Q: The target is a bacterial VOC domain-containing protein: MIKEIVYELDPNHIGIIIPCEIKNKIEKDSGNFFVEDKIQGVSVCFVWDESMNIFKEYITQEGRAKNYKLGYNHICFDIDTHHEMRKLHKKILKSRLGVRLTLPEPSPTKQCNIVTFYKILGLGIVEFNILD

The starting antibody Fv, numbered sequentially along each chain, is: VH: DVQLQESGPSLVKPSQTLSLTCSVTGDSVTRRYWSWIRKFPGNRLEYMGYVSLAGSLNYNPSLKSRISITRDTSKNQYYLDLNSVTTEDTATYYCANHKRGYWGQGTLVTVSA VL: DIVLTQSPATLSVTPGNSVSLSCRASQSVSMDLHWYQQKSHESPRLLIKAAQVRASGIPSRFSGSGSGTDFTLSINSVETEDFGMYFCQQYFRRHITFGGGTKLEIK

Structure prediction before any mutation:
Amino acid sequence: MIKEIVYELDPNHIGIIIPCEIKNKIEKDSGNFFVEDKIQGVSVCFVWDESMNIFKEYITQEGRAKNYKLGYNHICFDIDTHHEMRKLHKKILKSRLGVRLTLPEPSPTKQCNIVTFYKILGLGIVEFNILD
Amino acid sequence: DVQLQESGPSLVKPSQTLSLTCSVTGDSVTRRYWSWIRKFPGNRLEYMGYVSLAGSLNYNPSLKSRISITRDTSKNQYYLDLNSVTTEDTATYYCANHKRGYWGQGTLVTVSA
Amino acid sequence: DIVLTQSPATLSVTPGNSVSLSCRASQSVSMDLHWYQQKSHESPRLLIKAAQVRASGIPSRFSGSGSGTDFTLSINSVETEDFGMYFCQQYFRRHITFGGGTKLEIK
Repeated sequence: MIKEIVYELDPNHIGIIIPCEIKNKIEKDSGNFFVEDKIQGVSVCFVWDESMNIFKEYITQEGRAKNYKLGYNHICFDIDTHHEMRKLHKKILKSRLGVRLTLPEPSPTKQCNIVTFYKILGLGIVEFNILD
Repeated sequence: DVQLQESGPSLVKPSQTLSLTCSVTGDSVTRRYWSWIRKFPGNRLEYMGYVSLAGSLNYNPSLKSRISITRDTSKNQYYLDLNSVTTEDTATYYCANHKRGYWGQGTLVTVSA
Repeated sequence: DIVLTQSPATLSVTPGNSVSLSCRASQSVSMDLHWYQQKSHESPRLLIKAAQVRASGIPSRFSGSGSGTDFTLSINSVETEDFGMYFCQQYFRRHITFGGGTKLEIK
């Protein structure tokens, strides 16, 4: 069940693809700055959302994100250990609801620790941030 | 409305096991990270360990040979056992949710012969 | 281990003046840093969560800034109830660490 996969997890952030043209407006409205990610060719800004009690990660539509649709892109959850991620991986595969898109690897932006991405039917792109 | 309440003995003899209980109200011990933190005389804070929502454990390496953290979902409690205590384990002990920043009121435990 | 170094160790201030407290991490912790106030005989009180977000019920004279390795807690127009200990805490990785604290005291 999708609920067993992600419903009880600890959310980290929501990724949102934005037009490059609105970078300055987001910086002005939030007081935060975009940081360049040379590896992915994008710029990223984390902005706290009070109503949702979560960070929004604004990502410019350029570089590796050039062909991504604007708006909601992914949700990230924290996972405590690689062992727990392996258990979750097996559960995702058994459910036949998702596939792993990337092996666990260090976050290129240092905004997270070790990250792995999945495509999960009904949820879209899901990122897991492994804390160990 | 989350409240954390430590309970247990205030005095423990050297070489014995210090055992503390944290009672959680307003949240579930299976839905969050739950930690034990202690404050020594002189205002030094020390992270001791936590249990994650999935039940995984992390212990401070300096305590790993002596510490055990467990939980009881039916009572909505989690526990600290610290073995082989010495007078250097005298501290105020807190239960906490370190990711959300809530703390119990703390309980002073004195280790003395 | 990620070492958090707080400075200064003690800060004496006259009420009404503004102060800044520093927390420096030995490696990046992103935004995963909390600031706490602890008065004598009380438990720590969350002031700033996630480096920059004021916790519920905290006066607007408190603010947090920084990310990565350099973090600042600012108190504009210190009030008499603000005296006490201030700690930073990181939760970026599993091994949680605390700074050594800054004592804010009346001048």

A: Every structure and effect on binding here is a computed prediction, not a measurement.

Q: Is heavy K99I with light F92W likely to hurt the interaction? Heavy K99, in CDR-H3, forms salt bridges with target D10 and D78, while light F92 grazes target K110.

A: Yes, it is predicted to hurt badly, leaving no reliable pose. Isoleucine cannot pair with those aspartates, a plausible cause, though the tryptophan may contribute.

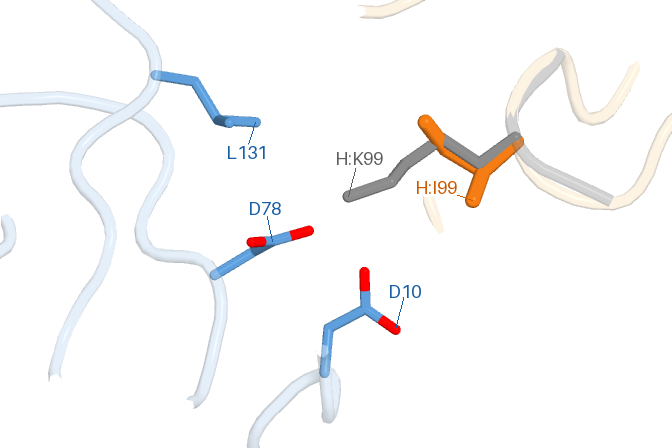
Heavy K99I overlaid on the earlier pose near target D10 and D78, with the old side chain gray, the new orange and target residues blue. Throughout, dashed lines are the polar contacts of just the one model drawn; a bond that most other predictions lack is treated as absent in the text.

Q: Heavy L53, in CDR-H2, rests on target L9, and light Q52 brushes target N32. Does heavy L53P with light Q52S affect binding?

A: It seems to: predicted binding improves, making this mutant the running best. Both new residues touch the target only lightly, but heavy T30 gains a hydrogen bond to target E8, and heavy R32 and Y33 engage target D10. Proline may help seat the neighboring CDR-H1.

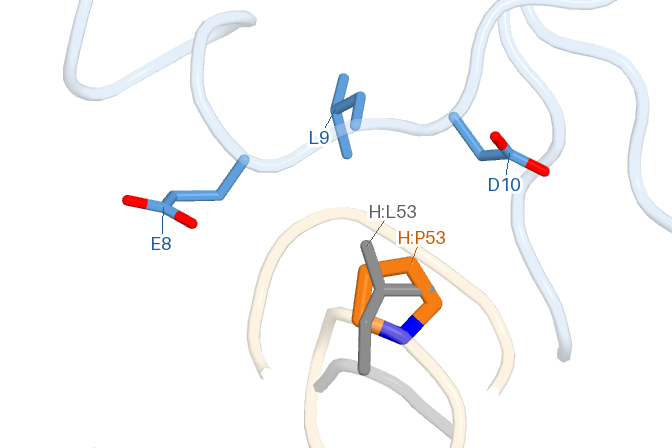
Heavy L53P beside target E8, L9 and D10.

Q: Does heavy A54Y with light K49Y/V53Y raise affinity? Heavy A54 lies against target E84, and both light residues against target W48.

A: No, predicted affinity drops sharply. Heavy Y54 adds target L9, light Y49 hydrogen-bonds to the target W48 backbone and reaches F55, and light Y53 shifts to target N32 and F46. Light S30 stops packing on target K110. Three bulky rings may displace the binder despite their new contacts.

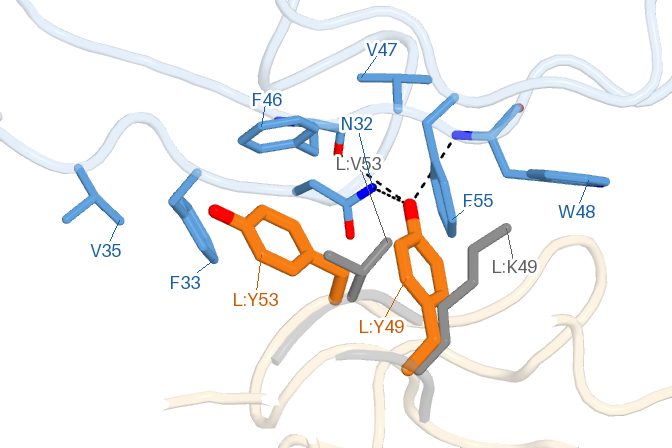
Light K49Y/V53Y near target F46, W48 and F55, with the old binder overlaid on the new pose.

Q: Heavy G55 skims target E84, and light R54 has no lasting contact. With heavy G55A and light R54H, is binding tightened or loosened?

A: Greatly loosened in the prediction, with no dependable pose. The contacts don't explain it, though CDR-H2 may need glycine's backbone freedom.

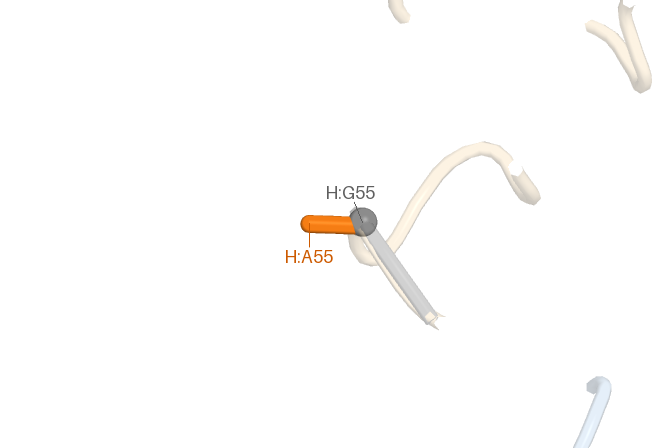
Heavy G55A overlaid on the earlier pose, with no target residue close enough to draw.

Q: Would heavy Y33V/S56N with light S30V harm the interaction? Heavy Y33 lies against target D10, D80 and L131 and hydrogen-bonds to the D80 backbone. Heavy S56 bonds to target D80 and E84, and light S30 to the target K110 backbone.

A: Yes, severe harm is expected, and no convincing pose emerges. Three hydrogen-bonding hydroxyls disappear together, probably undoing several anchors.

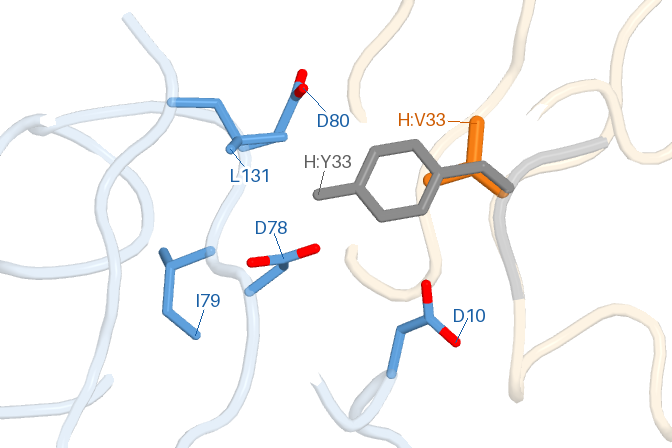
Heavy Y33V overlaid on the earlier pose near target D10, D80 and L131.

Q: Does heavy A54L with light R93K/I96V change binding? Heavy A54 meets target E84, light R93 hydrogen-bonds to target N113, and light I96 has no steady contact.

A: Apparently so: modelled binding improves, and this becomes the running best. Heavy L54 spans target L9 and E84, and heavy S56 gains packing on target D80. Light K93 touches target N113 without the hydrogen bond, while V96 stays clear. Leucine's greasy surface may help, but tyrosine reached the same residues in a poor mutant, so the credit is uncertain.

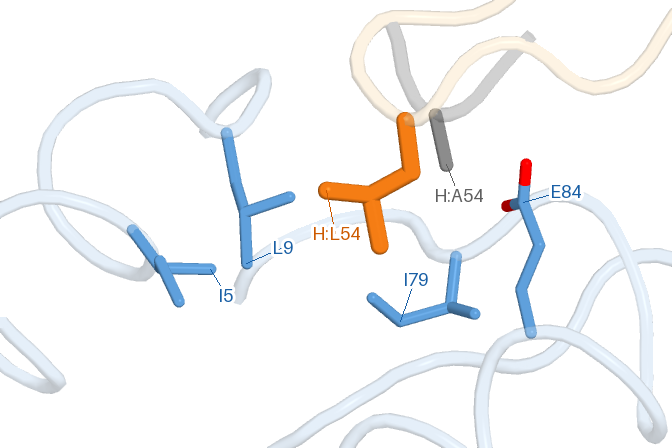
Heavy A54L near target L9 and E84.

Q: Heavy H98 has no stable contact, and light M31 grazes target Q111. Does heavy H98Q with light M31F bring an affinity gain?

A: No, computed affinity falls steeply, with no trustworthy pose. The ring might crowd the interface, or histidine might support CDR-H3; the contacts don't settle it.

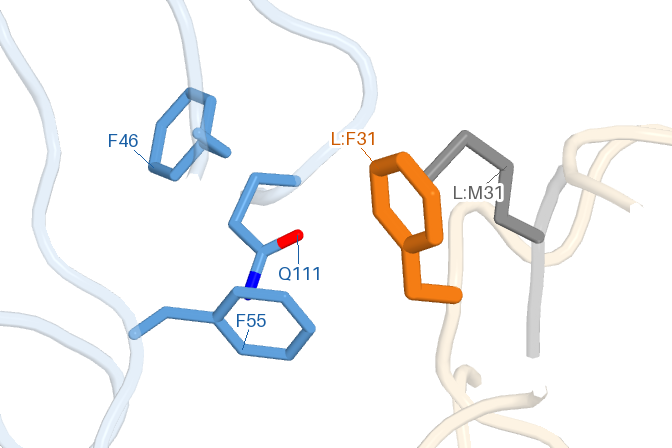
Light M31F near target F46, F55 and Q111.

Q: Does heavy Y33Q/G55Y with light S30Y tighten or loosen binding? Heavy Y33 contacts target D10, D80 and L131, heavy G55 skims target E84, and light S30 bonds to the target K110 backbone.

A: It loosens it, going by the prediction. Heavy Q33 hydrogen-bonds to target D80 but lacks the ring's packing, Y55 only skims target E84, and light Y30 trades its bond for packing on target K110 and Q111. Heavy S56 loses its bond to target D80. These losses seem to outweigh gains such as a salt bridge from light K49 to target E50.

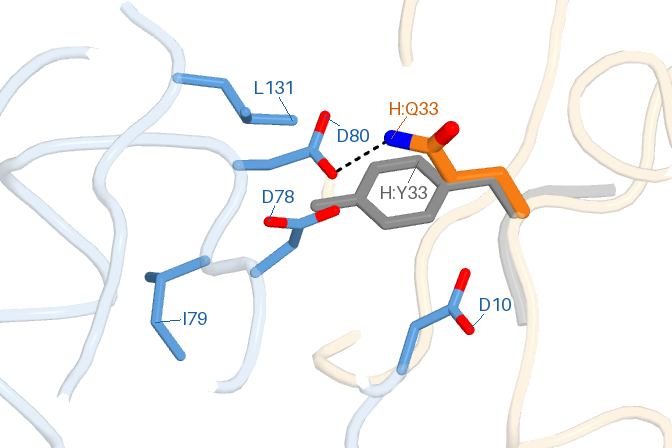
Heavy Y33Q near target D10, D80 and L131.

Q: Is heavy Y50Q/G55N/Y102A likely to be damaging? Heavy Y50 both packs against and hydrogen-bonds to target D80, while heavy G55 and Y102 brush target E84 and N53, respectively.

A: Yes, the predicted damage is large. Heavy Q50 keeps a hydrogen bond but loses the packing, N55 and A102 make no steady contact, and heavy S56 loses its backbone bond to target E84. A hydrogen bond alone may not replace tyrosine, though losing glycine could also matter.

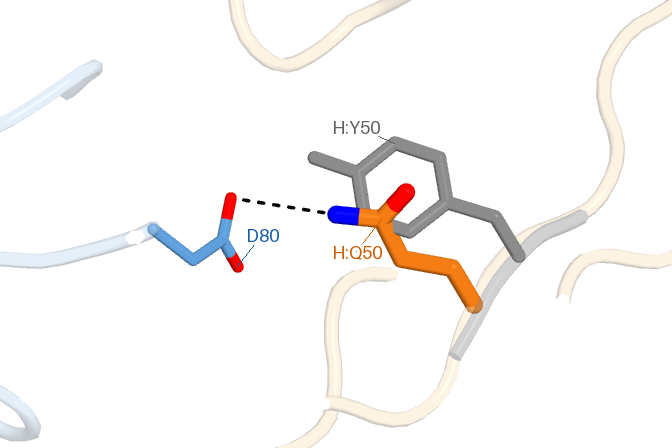
Heavy Y50Q beside target D80.

Q: Light V53, in CDR-L2, sits against target W48 and F55, and light S56 grazes target E50. Does light V53I/S56A affect binding?

A: It doesn't appear to in the prediction, so the running best stands. Both replacements keep the same contacts, suggesting that this aromatic patch accepts either branched side chain.

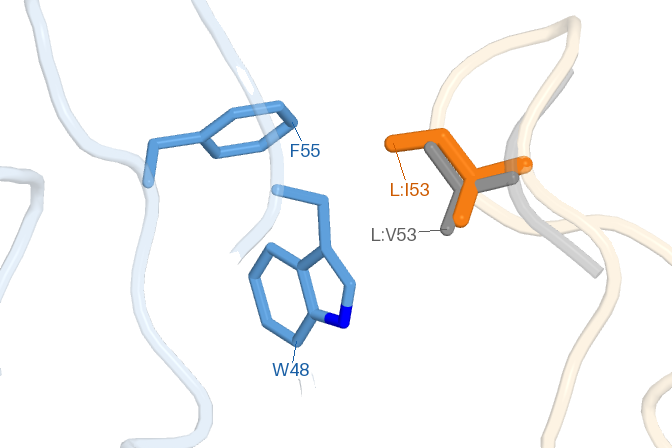
Light V53I beside target W48 and F55.

Q: Neither light F92 nor H95, in CDR-L3, now has a steady target contact. Does light F92H/H95D increase affinity?

A: Yes, predicted affinity improves, and the mutant becomes the running best. Neither new residue holds the target, but heavy K99 regains its salt bridge with target D10, while heavy Y33 leaves target L131. The effect is presumably indirect, perhaps through loop positioning.

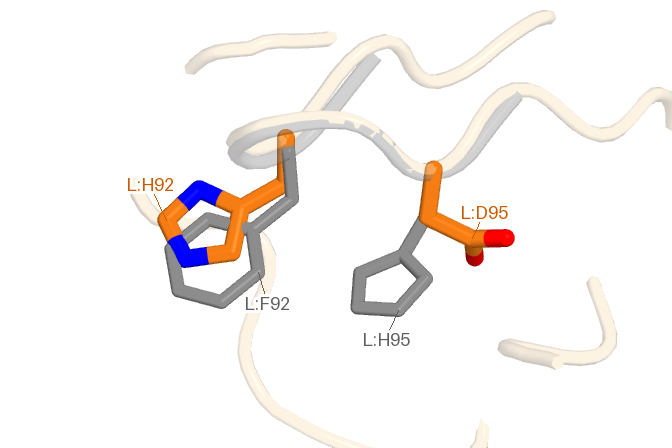
Light F92H/H95D, with no target residue close enough to draw.

Q: Is binding tighter or looser with heavy Y33D/Y50Q and light S30D? Both tyrosines grip target D80, heavy Y33 also meets target D10, and light S30 bonds to the target K110 backbone.

A: Far looser, as modelled, with no credible pose. Both rings are gone, and heavy D33 would face target aspartates that probably repel it.

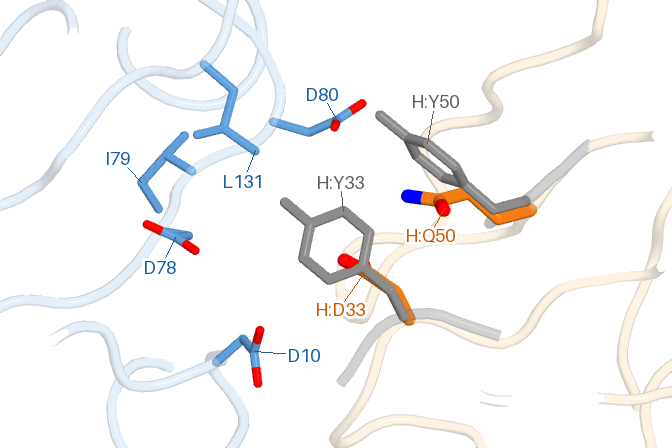
Heavy Y33D/Y50Q overlaid on the earlier pose near target D10, D78 and D80.

Q: Heavy R32 forms a salt bridge with target D10, and light K93 rests on target N113. Would heavy R32K with light K93A hurt?

A: Yes, it is expected to hurt greatly. Heavy K32 only grazes target D10, light A93 loses contact, and heavy P53 comes away from target L9. Lysine keeps the charge but may lack arginine's reach and forked geometry; the alanine could share the blame.

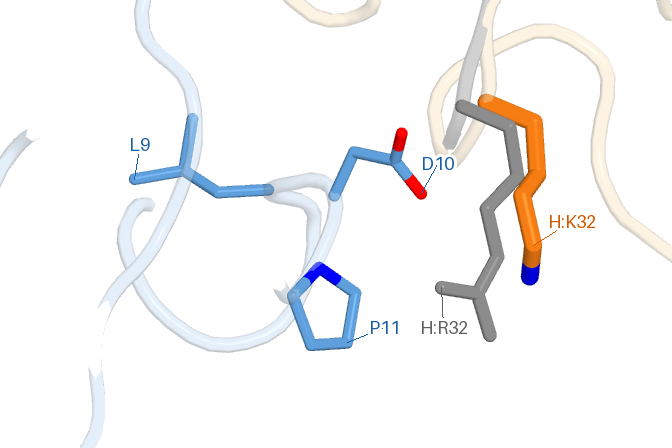
Heavy R32K near target L9, D10 and P11.

Q: Does heavy R31N/R100K with light M31Q alter binding? Heavy R31 lies against target E8, heavy R100 pairs with target D10, and light M31 brushes target Q111.

A: It seems to: predicted binding weakens. All three replacements make only glancing contact, heavy T30 loses its bond to target E8, and heavy P53 leaves target L9. Again, arginine seems better suited to this acidic stretch.

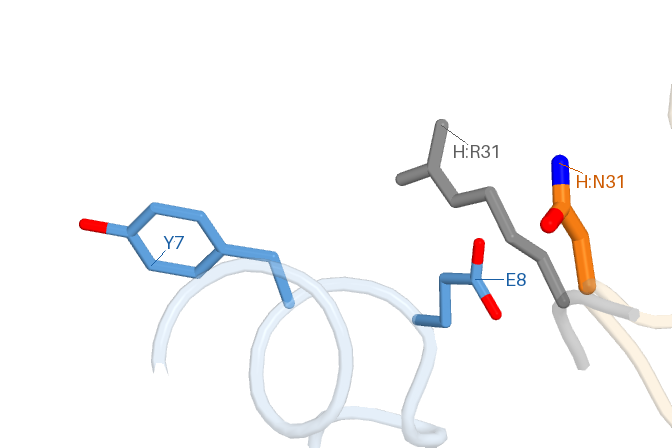
Heavy R31N near target Y7 and E8.

Q: Which design is best overall?

A: The one carrying heavy L53P/A54L and light Q52S/F92H/R93K/H95D/I96V, with a confidently modelled interface and predicted binding far better than the start: VH: DVQLQESGPSLVKPSQTLSLTCSVTGDSVTRRYWSWIRKFPGNRLEYMGYVSPLGSLNYNPSLKSRISITRDTSKNQYYLDLNSVTTEDTATYYCANHKRGYWGQGTLVTVSA VL: DIVLTQSPATLSVTPGNSVSLSCRASQSVSMDLHWYQQKSHESPRLLIKAASVRASGIPSRFSGSGSGTDFTLSINSVETEDFGMYFCQQYHKRDVTFGGGTKLEIK

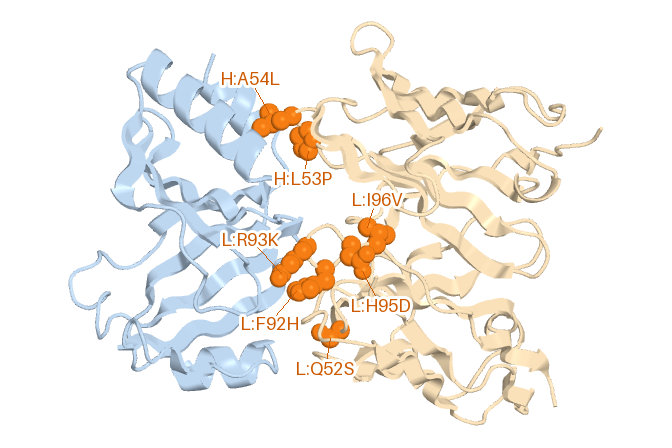
The final complex, target pale blue and binder pale orange, with changed side chains as orange spheres.

Q: What does this target want from a binder?

A: The predictions favor positive charge against its acidic loops: heavy R32, K99 and R100 at target D10, heavy K99 also at D78, and light R94 at D80. They favor tyrosines at heavy 33 and 50 around target D80, small hydroxyls at heavy 30, 52 and 56 and light 30 for hydrogen bonding, and heavy P53 and L54 against target L9. Light A50 and valine or isoleucine at light 53 suit the target's W48 and F55 patch.

They disfavor removing those charges or rings, exchanging the heavy arginines for lysine, replacing heavy G55, and crowding CDR-L2 with tyrosines. Every mutant combines replacements, so each single-position preference remains an inference.